Client: The target is a bacterial 2Fe-2S ferredoxin-type domain-containing protein. Its site consists mostly of loops, one rich in cysteine, with acidic residues on either side.

The target sequence is: MLVKSEGTNSQIEVIVDGDSHHFELAENGDTILDAAIAIDADVPFACKGGVCCACKAKVMEGSVKMDVNYALDEDEVEEGYILTCQSHPTSDKVVIDFDEI

My starting 65-residue minibinder is: SSPYIDYIIYLLDRRLRRDIENNPKLRKDYNTDIAYIRKAESPEEAIMAAKVLIRVFERYRRKHQ

Structure prediction before any mutation:
């Protein structure tokens, strides 16, 4: 089991339109969506406020937490869907797939 | 909402009707996104959101053909 030390970033992989993008992100840092935008991944979004499904993606590996969620129902969350505009990594490695809607 | 935003929503419904017609999950996502578009503060915000919605739903269509 990997134990996170102070200041340790998560390793993030984002899959969109069949392409993989990799970056590091701290739990207390930017959202997964904003971090992906910062490295020029062409990820979909609109509201950035947790009220629409434009940034919805599925967690394929690892875990995240959402700041707010006004758009996903409990069944979607249980299936692994997240609003990337509200999501922060909570595991050492996280794989997010925007193509799994 | 403004008449311009209402027109954008009309065009979205016509373009995506067949994608969501018998798919309750996509219908739910569509309704959620339409509610956001209806509250857009400018036509530019509504157009951007509409383009993203089309992109996402047409990707689903291609993946499940």

Consultant: All structures and effects here are model predictions, untested by experiment. The binder engages through its second and third helices. Substitutions are always in the binder, their contact partners are in the target, and each variant is compared with the best design so far, the reference.

Client: What about p.Lys25Arg? This helix 2 lysine forms a salt bridge with target Glu79, and hydrogen-bonds to and rests against Tyr81.

Consultant: Computed binding goes up, making this the reference. Arginine leaves Tyr81 and pairs with Asp75, Glu76 and Glu79, probably because its broad guanidinium group suits clustered carboxylates.

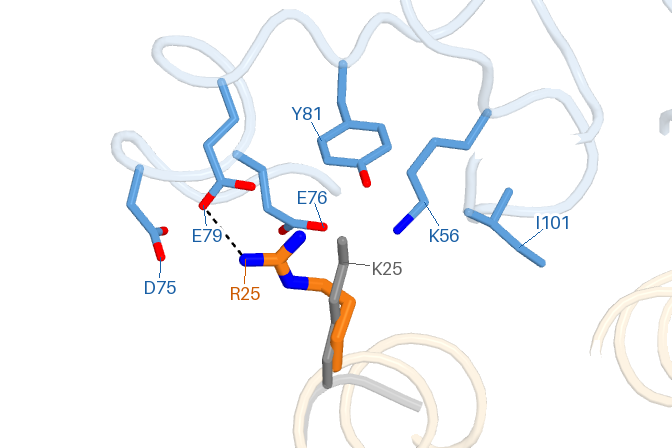
p.Lys25Arg near target Asp75, Glu76, Glu79 and Tyr81, with the old side chain gray, the new one orange and target residues blue. Here and below, any dashes link polar atoms that lie close in one sampled model; a bond that most other predictions lack is treated as absent in the text.

Client: And p.Val56Leu, in helix 3? The valine lies against target Pro44.

Consultant: It is expected to enhance affinity and is kept. Leucine meets Ile101 instead, suggesting that its longer reach finds a better hydrophobic partner.

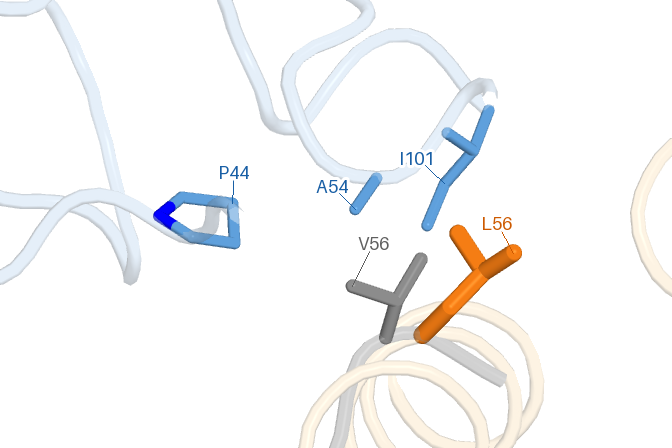
p.Val56Leu with target Pro44, Ala54 and Ile101.

Client: How about p.Arg59Lys? This helix 3 arginine pairs with target Asp17 and Asp99, hydrogen-bonds to the Phe98 backbone and touches Ile101.

Consultant: Computed binding rises, so lysine stays. It gives up the backbone bond but keeps both salt bridges and lies along Asp99 and Ile101. The slimmer cation may fit more easily.

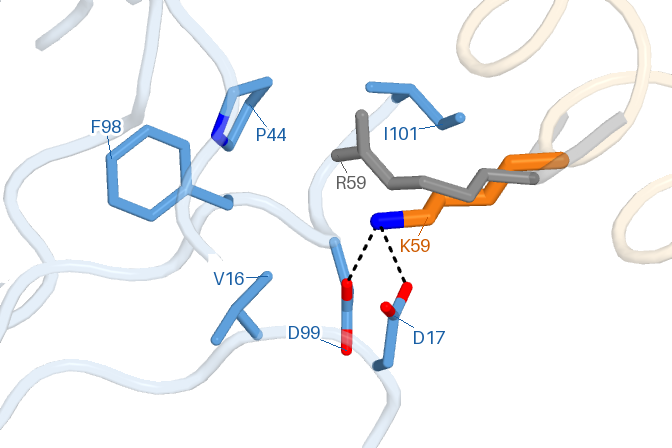
p.Arg59Lys with target Asp17, Phe98, Asp99 and Ile101.

Client: Consider p.Lys28Tyr + p.Tyr36Arg, in helix 2. Lys28 bonds to the target's Ala71 backbone and pairs with Glu76; Tyr36 covers Ala46, Cys47 and Cys52.

Consultant: The pair is expected to reduce affinity sharply. No reliable binding arrangement emerges. Losing either the salt bridge or the aromatic cover could be responsible.

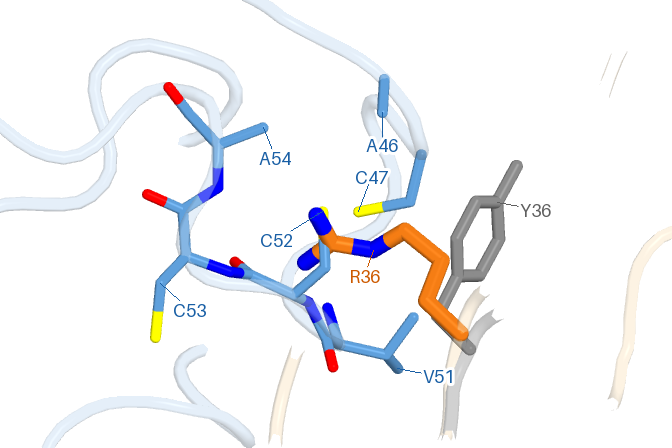
p.Tyr36Arg, with the variant laid onto the earlier design's pose, near target Ala46, Cys47 and Cys52.

Client: What of p.Asp29Met + p.Thr32Val, in the same helix? Asp29 touches target Cys53 and pairs with Lys56, though it sits near acidic Glu76. Thr32 contacts Cys52, Cys53 and Ala71.

Consultant: Computed binding goes down a long way. Valine keeps threonine's partners, while methionine retains only Cys53. The missing salt bridge is a plausible cause, but the substitutions are not separated.

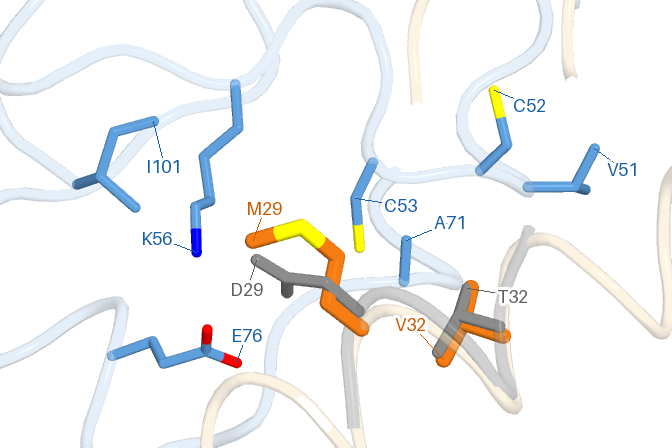
p.Asp29Met + p.Thr32Val with target Cys52, Cys53, Lys56 and Ala71.

Client: And p.Lys59His, replacing the lysine that bridges target Asp17 and Asp99?

Consultant: Expect a large reduction in affinity, with no dependable model of the complex. Histidine is shorter and mostly neutral, so it probably cannot serve both aspartates.

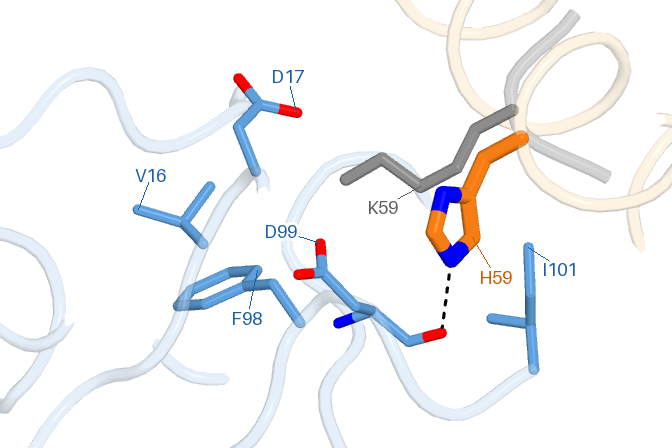
p.Lys59His with target Asp17, Asp99 and Ile101.

Client: What does p.Asp29Trp do to the position that touches target Cys53 and pairs with Lys56?

Consultant: Computed binding goes down. Tryptophan lies against both residues and hydrogen-bonds to Glu76, but that apparently cannot replace the charge pair.

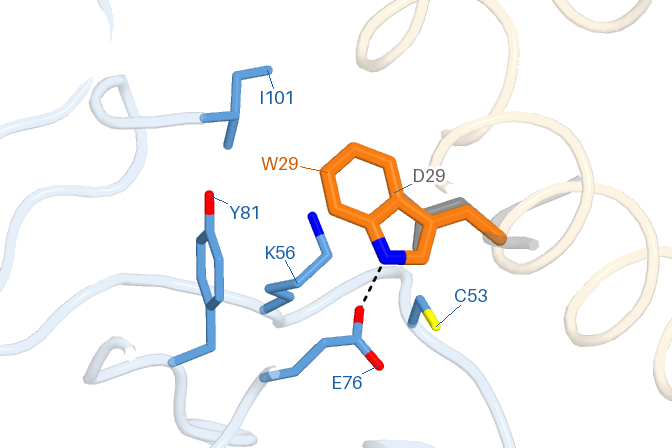
p.Asp29Trp with target Cys53, Lys56 and Glu76.

Client: How does p.Val52Asp fare? This helix 3 valine sits on target Pro44 and Ala54.

Consultant: It is expected to reduce affinity severely, and the binder finds no convincing placement. Burying a carboxylate against nonpolar residues is likely costly.

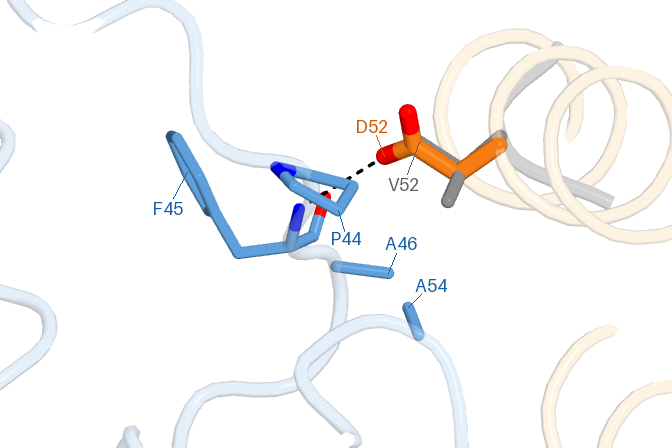
p.Val52Asp with target Pro44, Phe45 and Ala54.

Client: And p.Val52Ile, on that same Pro44 and Ala54 patch?

Consultant: Computed binding falls steeply. Isoleucine keeps only Ala54, and binder Arg55 loses its bonds to target Asp42. Extra bulk on a rigid, branched side chain may shift the helix.

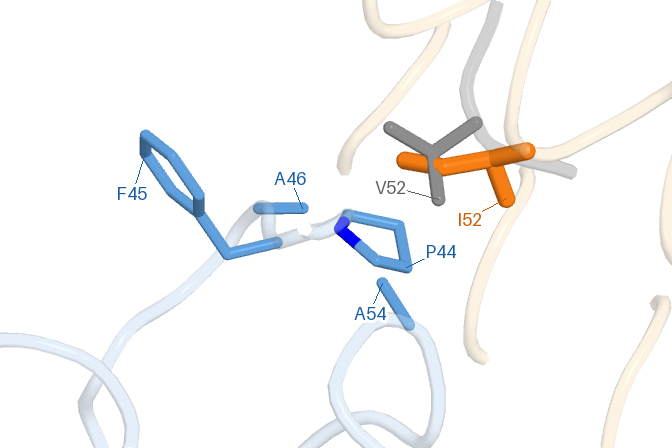
p.Val52Ile with target Pro44, Phe45 and Ala54.

Client: What about p.Asp33Ala, in helix 2? The aspartate rests on target Cys53 and hydrogen-bonds to its backbone.

Consultant: Computed binding drops heavily. Alanine makes no lasting contact, and binder Thr32 loses Cys53 and Ala71. The hydrogen bond probably anchors this stretch to the cysteine loop.

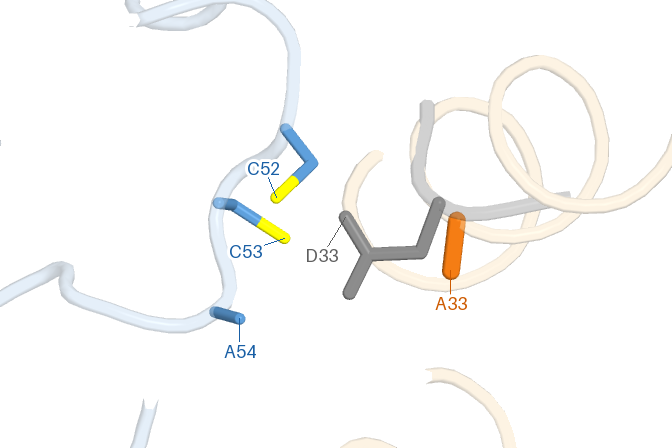
p.Asp33Ala with target Cys52, Cys53 and Ala54.

Client: Take p.Lys28Arg. The lysine engages target Glu76 and the Ala71 backbone.

Consultant: That is expected to reduce affinity. Arginine trades both for Asp73, and binder Thr32 slips off Ala71. Placement of the charge seems to matter here.

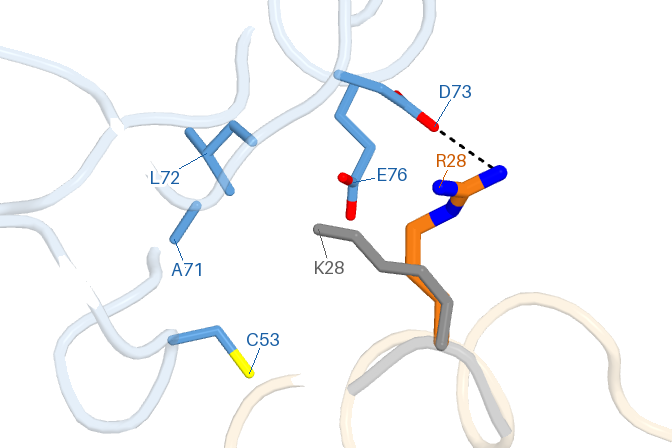
p.Lys28Arg with target Ala71, Asp73 and Glu76.

Client: And p.Arg25Gln? In the reference, arginine lies against target Glu76 and pairs with Glu79, near the like-charged Lys56.

Consultant: Computed binding goes down substantially. Glutamine offers only a hydrogen bond to Glu76, which suggests that this acidic patch needs a cation.

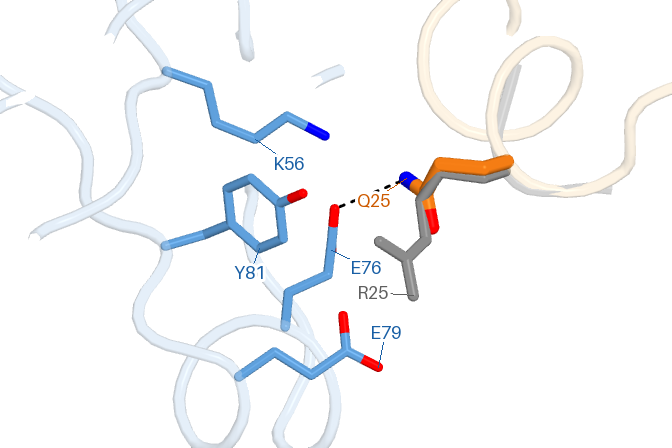
p.Arg25Gln with target Lys56, Glu76 and Glu79.

Client: What happens with p.Met48Lys + p.Val52Gln, in helix 3? Met48 only grazes target Phe45, and Val52 sits on Pro44 and Ala54.

Consultant: Together they are expected to enhance affinity, and both enter the reference. Lysine lies against Phe45 and Ala46, while glutamine keeps valine's partners. Added packing may help, and a neutral, flexible glutamine may fit where aspartate and isoleucine struggle, but neither substitution can be credited alone.

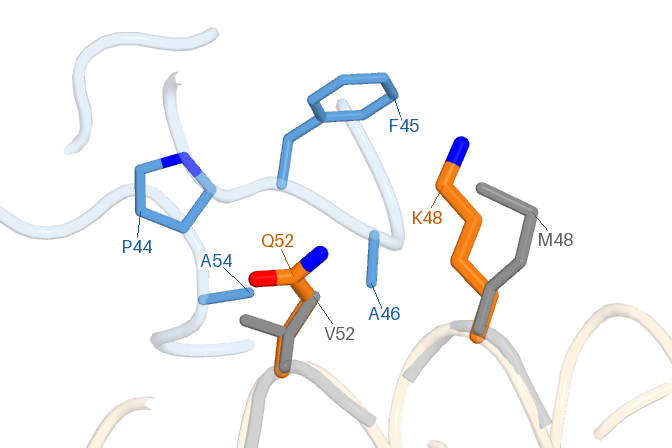
p.Met48Lys + p.Val52Gln with target Pro44, Phe45, Ala46 and Ala54.

Client: How about p.Lys59Asn + p.Lys63His, further along that helix? Lys59 bridges target Asp17 and Asp99; Lys63 bonds to the Asp99 backbone and pairs with Glu100.

Consultant: Computed binding declines sharply. Asparagine hardly reaches the target, and histidine holds Asp99 but loses Glu100. The lost charge pairs probably explain it, though each substitution's share is unclear.

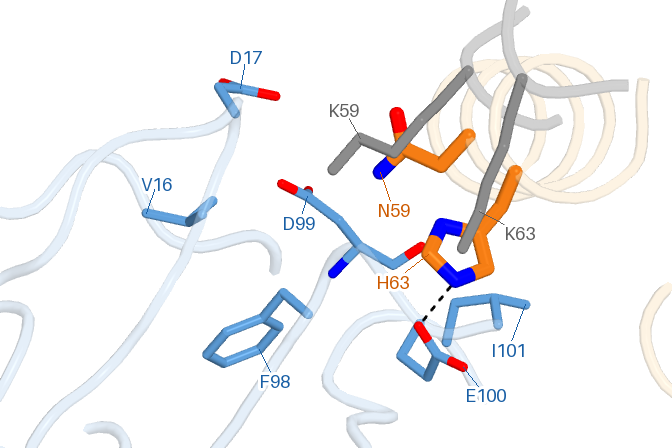
p.Lys59Asn + p.Lys63His with target Asp17, Asp99 and Glu100.

Client: And p.Thr32Ile, where threonine touches target Cys52, Cys53 and Ala71?

Consultant: Computed binding is essentially unchanged, so threonine stays. Isoleucine meets the same residues, suggesting that the hydroxyl is dispensable.

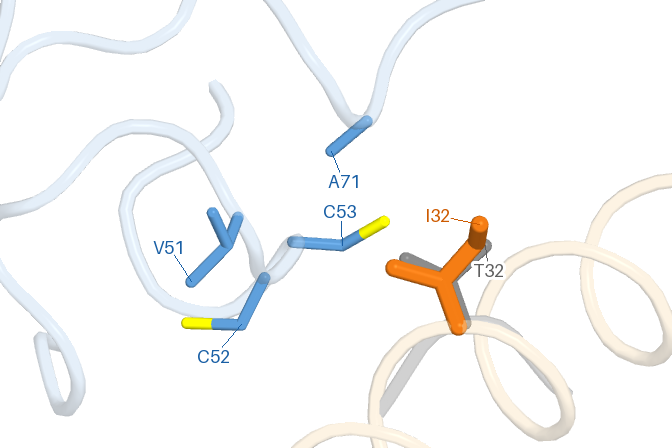
p.Thr32Ile with target Cys52, Cys53 and Ala71.

Client: What of p.Asn23Ser? This loop asparagine has no persistent target contact.

Consultant: Predicted affinity stays about level, and the reference stands. Serine makes no steady contact either, which likely explains the indifference.

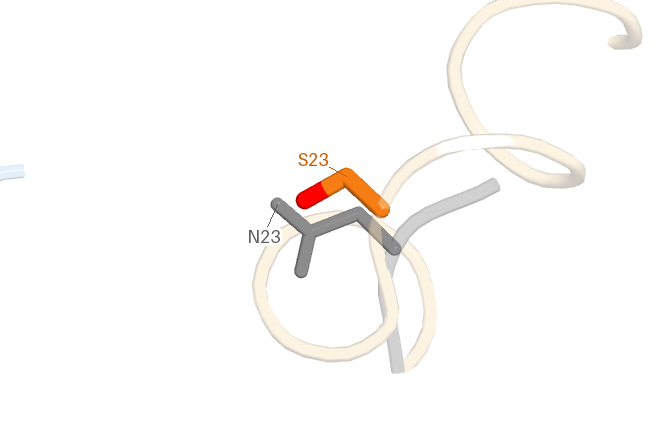
p.Asn23Ser, with no target residue close enough to be drawn.

Client: And p.Asp33Glu + p.Arg55Asn? Asp33 bonds to the target's Cys53 backbone. Arg55, in helix 3, pairs with Asp17 and Asp42, bonds to the Asp42 backbone and lies on Pro44.

Consultant: They are expected to reduce affinity greatly. Glutamate keeps the backbone bond and shifts its packing to Cys52, while asparagine loses all steady contact. Arginine's missing network is the likelier cause, although that is not isolated.

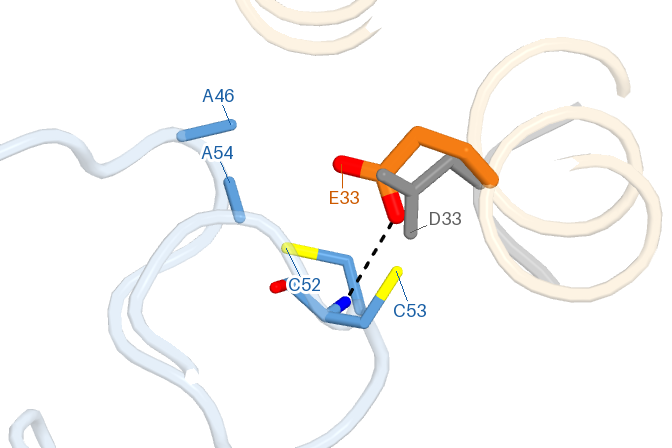
p.Asp33Glu with target Ala46, Cys52, Cys53 and Ala54.

Client: Which design comes out best?

Consultant: The one carrying p.Lys25Arg + p.Met48Lys + p.Val52Gln + p.Val56Leu + p.Arg59Lys. Its computed binding is far above the start's, and its interface is confidently modelled.

Its sequence is: SSPYIDYIIYLLDRRLRRDIENNPRLRKDYNTDIAYIRKAESPEEAIKAAKQLIRLFEKYRRKHQ

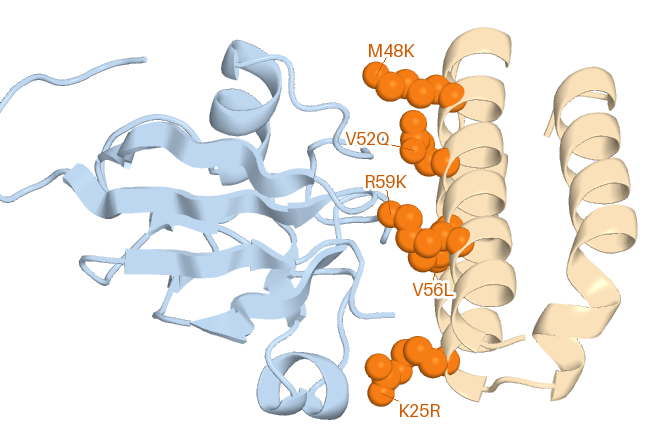
The final complex, with the target pale blue, the binder pale orange and side chains that differ from the start as orange spheres.

Client: So what does this target want from a binder?

Consultant: The predictions favor long cations facing its acidic flanks: binder Arg25 and Lys28 toward target Glu79 and Glu76, and binder Arg55, Lys59 and Lys63 toward target Asp17, Asp42, Asp99 and Glu100. Arginine is preferred at 25, but lysine at 28 and 59.

Centrally, they favor binder Asp29 paired with target Lys56 and binder Asp33 bonded to the Cys53 backbone, with binder Tyr36 covering the cysteine loop and threonine or isoleucine at 32. Binder Leu56 suits target Ile101, and the Lys48 and Gln52 combination suits the surface around target Pro44 and Phe45.

They argue against neutralizing the salt bridges, trimming binder position 33 to alanine, or placing aspartate or isoleucine at binder position 52.